Designing a minibinder against ribosomal protein uL6

A leucine projects from a helix of our target, the large ribosomal subunit protein uL6 from Alphaproteobacteria, and the sheet of a 66-residue minibinder lies across it. All the structures and binding outcomes we discuss are computational predictions, and none has been measured in an experiment.

The target sequence is: MSRVGLNPVNIPEGVSLALSGNKLTAKGKLGELSLKFVDEIEPSIVGDQLVVKIVNDTLNSRKLWGTFRSLAGNLVKGVHEGFTRVLDINGVGYRAAIQGQSLVLQLGYSHEINFLIPMGLTIDCPTQTEIRITGADKQLVGSVAAKIRSFRPPEKFKGKGVKYREELIARKEGKKK

The starting binder is: DEDSFYLDTGFYDENEEVVKKIREKLIELFGKNGVSVYITEIYDDFAIVSVNYKGKQEIEILKLEQ

Here is the predicted structure of the unmutated complex.
Amino acid sequence: MSRVGLNPVNIPEGVSLALSGNKLTAKGKLGELSLKFVDEIEPSIVGDQLVVKIVNDTLNSRKLWGTFRSLAGNLVKGVHEGFTRVLDINGVGYRAAIQGQSLVLQLGYSHEINFLIPMGLTIDCPTQTEIRITGADKQLVGSVAAKIRSFRPPEKFKGKGVKYREELIARKEGKKK
Amino acid sequence: DEDSFYLDTGFYDENEEVVKKIREKLIELFGKNGVSVYITEIYDDFAIVSVNYKGKQEIEILKLEQ
């Protein structure tokens, strides 16, 4: 039964939540992030849990509930432990570096690509072929990773380009073992 | 002050009509008062944006008129 309120968000130690009207603010060790709710969806804090409810049960409200439940869970996780996406660059002469507030990419075009780092994110390059994107807002991290990949997506048959480190290998290497 | 509104449309095309409407709505809501916005997702009925204003980060939902 996938009803509203059956999937509450656990609030870990070190994260505080405050409601002011339709605005939920989460504070944790990685900072502060707010989420503004719409009238159709009501948050409430019950003990150690954040519960997200539908005000009036309609098809539109059920779609919104899924989105807001996900955003609320990510809000808490983001300020607590954060989100990270890693991109790998394949291709001779392709590289990335941080210059000031920008990510600078050399991807085989006749010019460099200068990508201004959005506020609320940290981007670094552990090596010239790795781009690590970190932030409290999961949607922002994911969207920025997708944008950076779009500058030169991988060619067919694992060719040159910018790819997600789809961490099947890294998950095998770092997962539980 | 005049350049204190910044919008990054993410992987959405700035020339799409829905993005132009989102830009207009954001300017109406926030003005040019030192705000930086990134469009993270657009649905049929609403958009999700990341807003940074005076050092505070907020996820905001913009209802789209359709």

That leucine is the target's Leu140, and it meets the binder's Tyr38, Thr40 and Ser50. Nearby, the binder's fourth strand pairs with the target backbone at Ser34 and Lys36. Each step modifies the best design so far.

We begin with T40Q+Q57I, which ranks far worse. In the binder, Thr40 on strand two rests against target Gln139 and Leu140, while Gln57 on strand four pairs with target Ser34. The variant cannot be placed reliably, and we cannot separate the two changes. We keep the starting design.

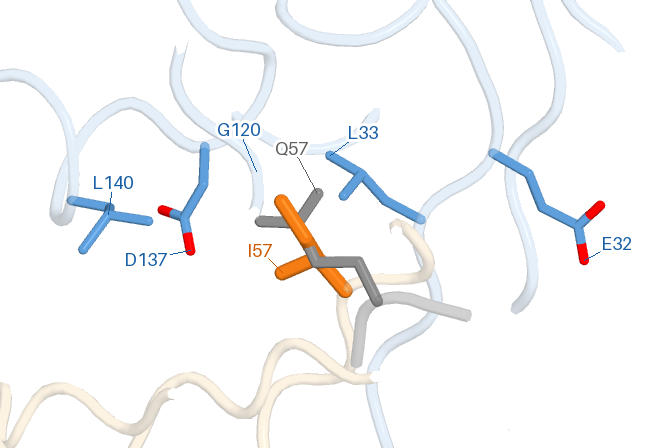
Q57I is shown with the old side chain in gray, the new one in orange, and target residues including Leu33 and Gly120 in blue. Only one of the repeated predictions is pictured each time, with dashes for its possible hydrogen bonds; the text goes by what most predictions agree on, which may be fewer bonds.

With F11L, predicted binding improves. This binder loop residue keeps its contact with target Ala146 and trades Ser143 for Lys147. The smaller, branched side chain may fit better against that helix. Leu11 is carried forward.

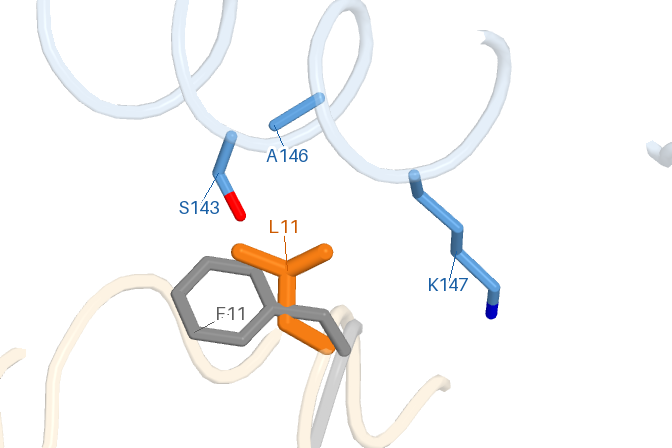
F11L is shown beside target Ser143, Ala146 and Lys147.

Next, F30Y brings a predicted gain. Phe30, on the binder's helix, has no lasting target contact, whereas tyrosine just reaches target Lys36, perhaps helped by its polar hydroxyl. Elsewhere, binder Glu41 gains a hydrogen bond to target Gln139, and binder Ile61 shifts from target Val38 to Leu71, so the benefit may be indirect. We keep Tyr30.

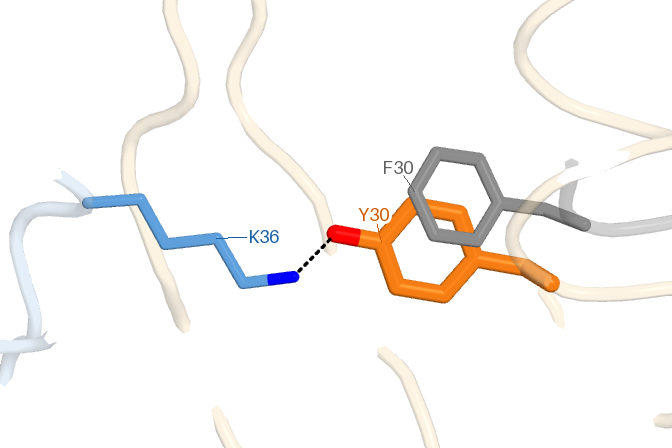
F30Y appears with target Lys36.

T40F makes the modelled interaction far weaker. A bulky ring replaces the compact threonine beside target Gln139 and Leu140, and no convincing complex results. The space is probably tight, which would also fit the earlier result with glutamine. Thr40 stays.

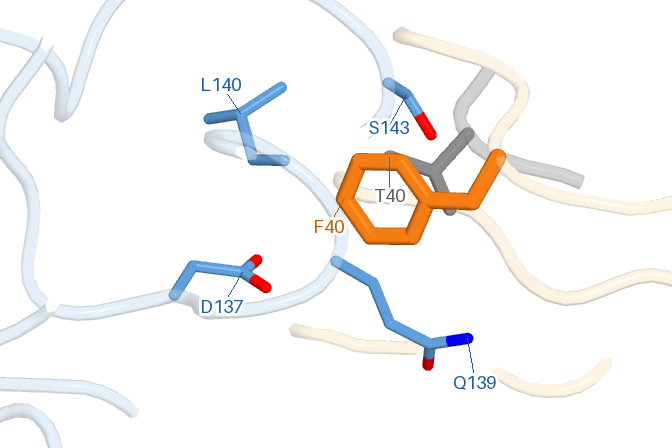
T40F is drawn among target Asp137, Gln139, Leu140 and Ser143.

I48R leaves predicted binding essentially unchanged. On the binder's third strand, isoleucine only grazes target Gln139, while the longer arginine lies against both Gln139 and Leu71. Binder Tyr38, however, loses packing and a hydrogen bond with target Ser143, so gains and losses may cancel. We retain Ile48.

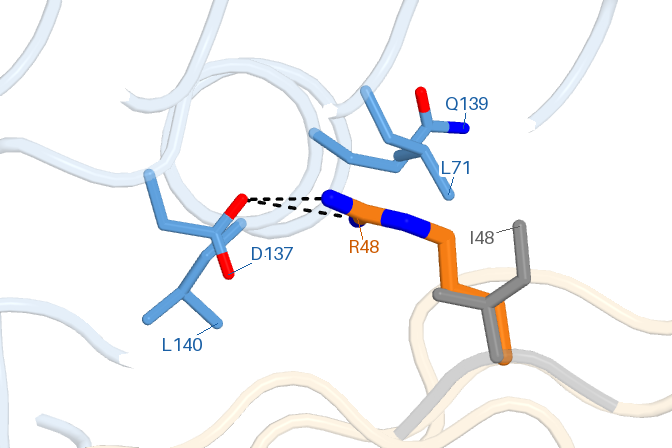
I48R is shown with target Leu71, Asp137, Gln139 and Leu140.

The pair L11F+Q57I ranks far worse. Phe11 touches target Ala146 and Ser150, giving up Lys147. Ile57 preserves the backbone bond to target Ser34 and touches Leu33 and Gly120. Undoing the earlier gain at position 11 probably explains part of the loss, but the share due to Ile57 is not isolated. Neither change is kept.

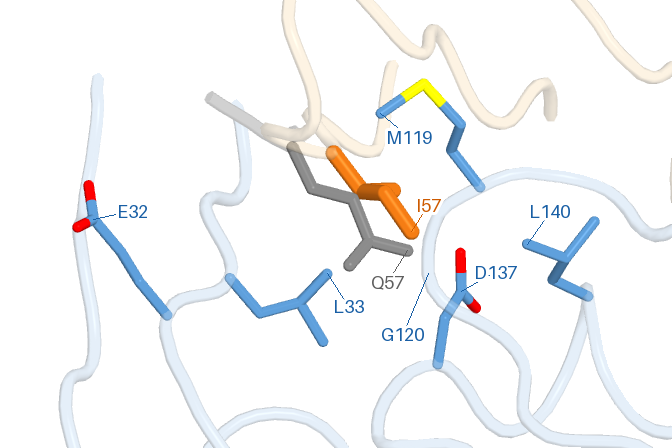
Q57I is shown near target Leu33, Met119 and Gly120.

For I59Y, we see a large predicted loss. Binder Ile59 nestles against target Leu33, Leu35 and Asp137 while its backbone bonds to Ser34 and Lys36. With tyrosine, the binder finds no dependable position, possibly because the ring crowds the paired strands apart. Ile59 remains.

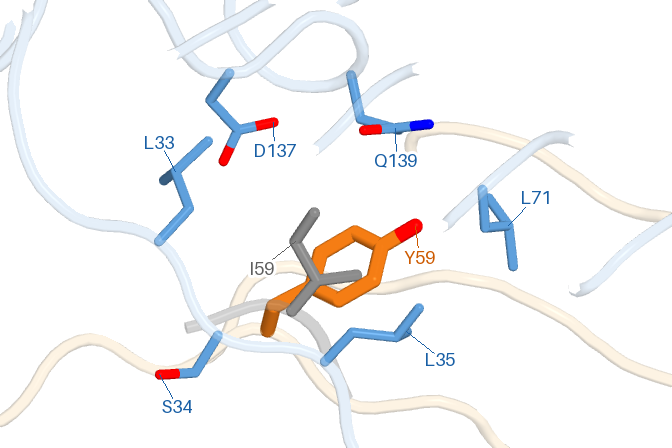
I59Y appears with target residues including Leu33, Leu35 and Asp137.

Y38F+K63S reduces predicted binding. On strand two, Phe38 still covers target Pro118, Leu140 and Val144, but without a hydroxyl it loses the hydrogen bonding to Ser143. On strand four, Ser63 gives up a marginal contact with target Glu40. Either change could be responsible, and we take neither forward.

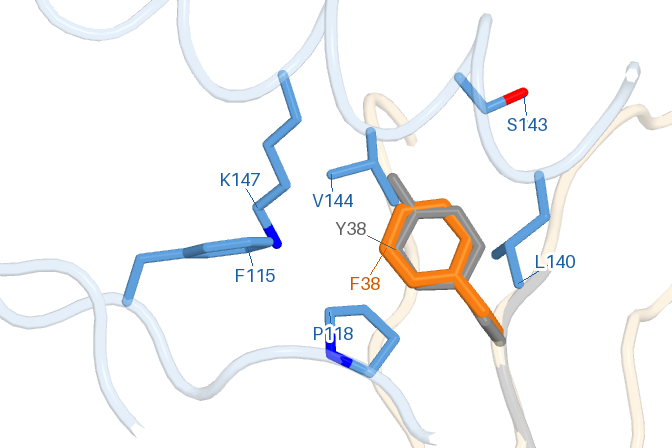
Y38F is drawn with target residues including Pro118, Leu140, Ser143 and Val144.

Now E60R, and the modelled interaction gets much weaker. Glu60, on the binder's fourth strand, forms a salt bridge with target Lys36. Arginine would bring two positive charges together, a plausible reason why no reliable complex emerges. We stay with glutamate.

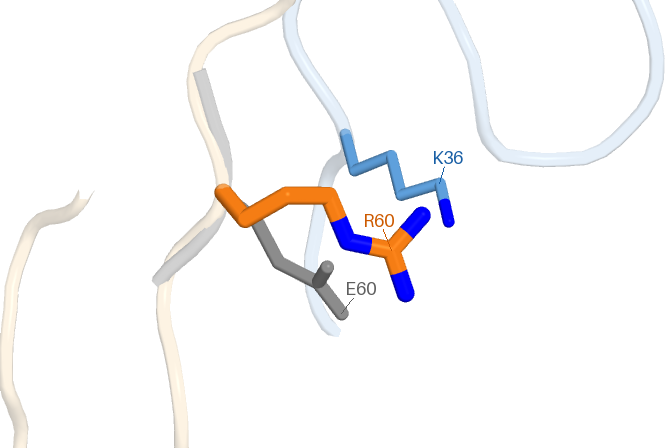
E60R is laid onto the earlier design's pose, beside target Lys36.

S36L ranks far worse. The small Ser36 on the binder's second strand sits against Met119 in a target loop, and the leucine variant has no trustworthy placement. Leucine often suits a methionine neighbour, but here it may lack room. Ser36 is retained.

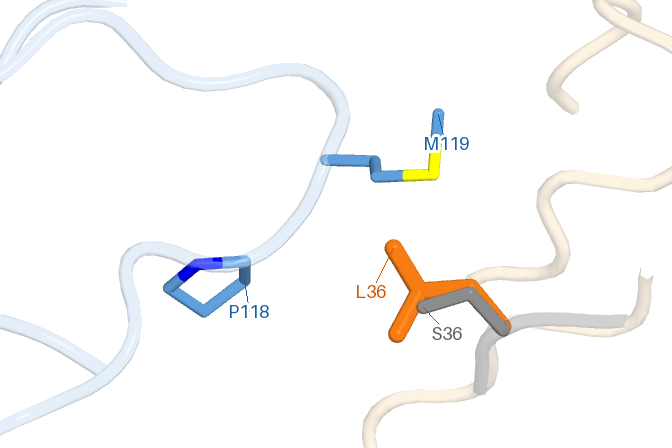
S36L is overlaid on the earlier design's pose, with target Pro118 and Met119.

With E60Y, predicted binding is greatly reduced, and the binder's position becomes uncertain. Tyrosine is neutral and cannot form the salt bridge to target Lys36. Repulsion therefore cannot explain both results at this position, whereas lost negative charge or added bulk could. Glu60 stays.

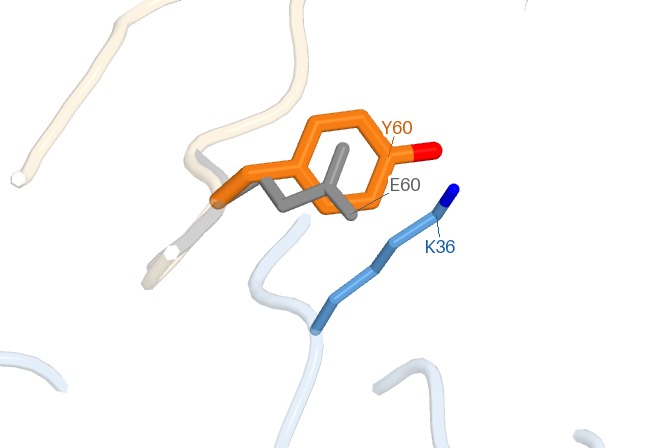
E60Y is superimposed on the earlier design's pose, next to target Lys36.

E41G ranks about the same as the best design so far. Glycine removes the hydrogen bond from this second-strand position to target Gln139, which suggests that the bond contributes little. The change is not adopted.

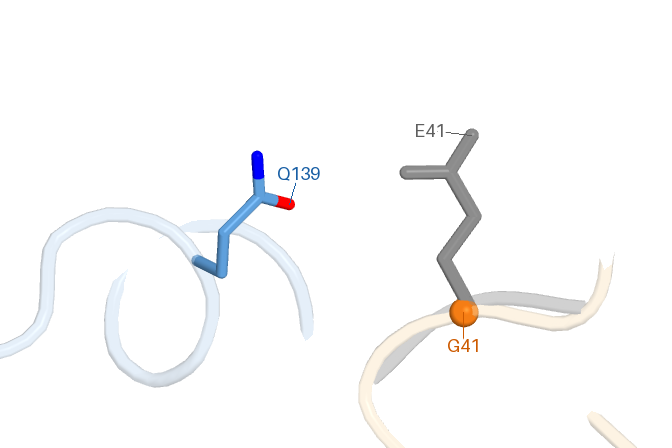
E41G is shown with target Gln139.

F46E produces a large predicted loss. Phe46, on the binder's third strand, leans on Leu64 in a target helix, and the glutamate variant yields no credible arrangement. A charged group is probably a poor partner for this hydrophobic spot. We keep Phe46.

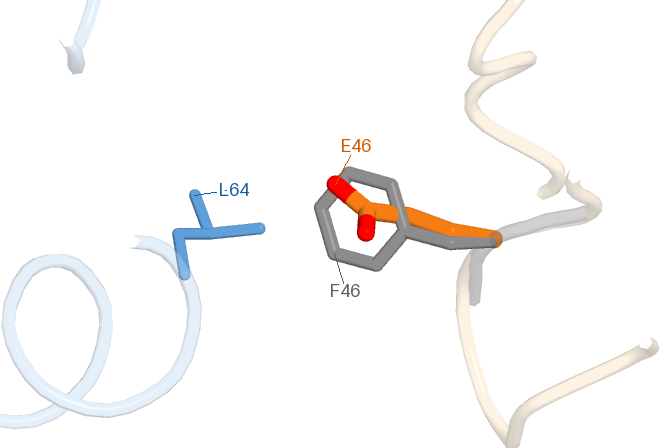
F46E is laid onto the earlier design's pose, near target Leu64.

With Y6L+L29E, the modelled interaction gets stronger. On strand one, Leu6 only brushes target Leu116, where tyrosine made fuller contact. On the binder's helix, Glu29 forms a salt bridge to target Lys36, where leucine had no stable partner. The charge pair is an appealing explanation, but neither change is tested alone. Both are carried forward.

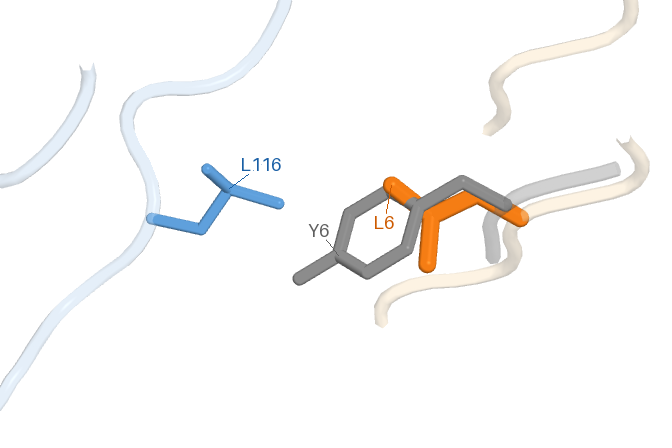
Y6L appears beside target Leu116.

Y30S+Q57Y ranks worse. Ser30 loses the tyrosine's hydrogen bond to target Lys36, and binder Glu29 loses its salt bridge too. Tyr57 preserves the strand pairing but gives up contact with target Leu33 and a hydrogen bond to the backbone of Met119. Either site could account for the loss, and both changes are dropped.

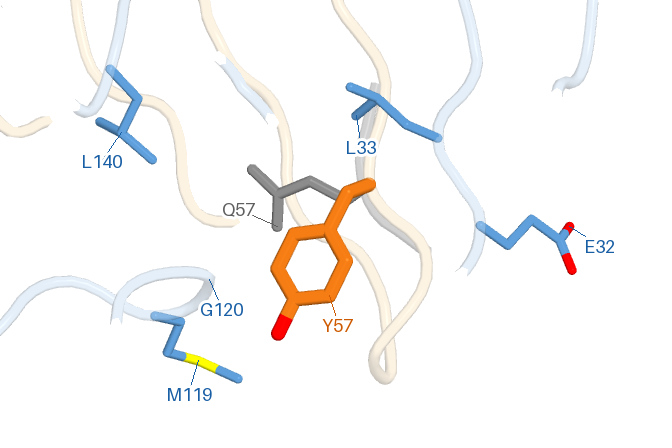
Q57Y is drawn with target residues including Leu33, Met119 and Gly120.

E41D leaves predicted binding about level. In the best design so far, binder Glu41 only skims target Gln139, and the shorter aspartate does likewise. As with glycine, the position seems tolerant. Glu41 stays.

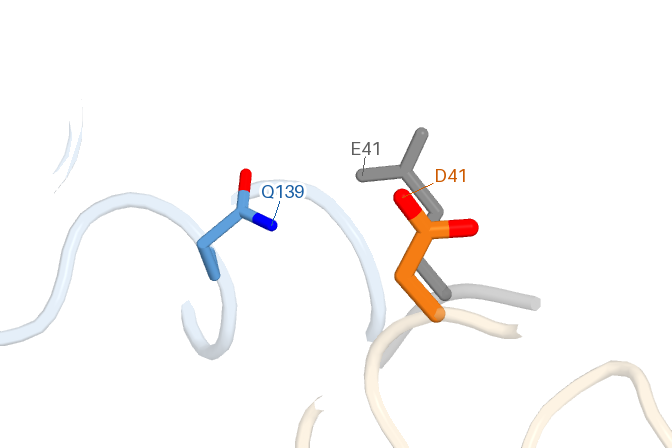
E41D is shown beside target Gln139.

The best design overall carries Y6L+F11L+L29E+F30Y. It ranks far better than the start, and its interface is predicted with confidence.

Its sequence is: DEDSFLLDTGLYDENEEVVKKIREKLIEEYGKNGVSVYITEIYDDFAIVSVNYKGKQEIEILKLEQ

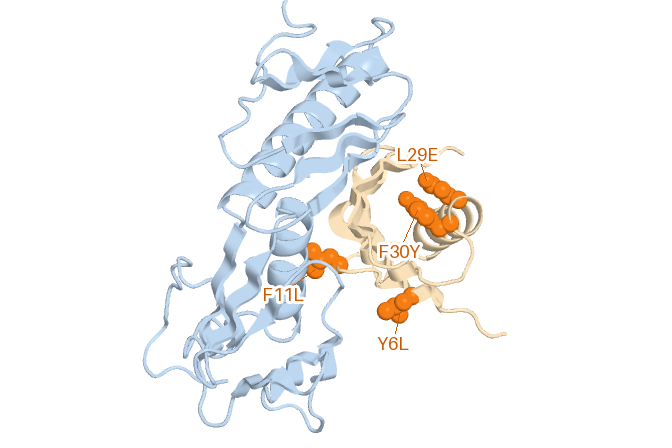
The whole final complex shows the target in pale blue, the binder in pale orange, and side chains that differ from the start as orange spheres.

So what does this target want from a binder? The predictions favor a strand paired with target Ser34 and Lys36, with binder Ile59 fitted against target Leu33 and Leu35. Around the Lys36 side chain, they favor acidic and hydrogen-bonding partners: the binder's Glu60 and Tyr30, and probably Glu29. Glutamine remains the safer choice at binder position 57, although its replacements appear only alongside other changes.

Against the target's helices, the predictions favor hydrophobic side chains of matching size. Binder Tyr38 and the compact Thr40 cover target Leu140, binder Leu11 meets target Ala146 and Lys147, and binder Phe46 rests on target Leu64. Binder positions 41 and 48 accept the replacements tried without benefit. What the predictions disfavor in the binder is extra bulk at positions 36, 40 and 59, a negative charge at 46, and a large, non-acidic side chain at 60.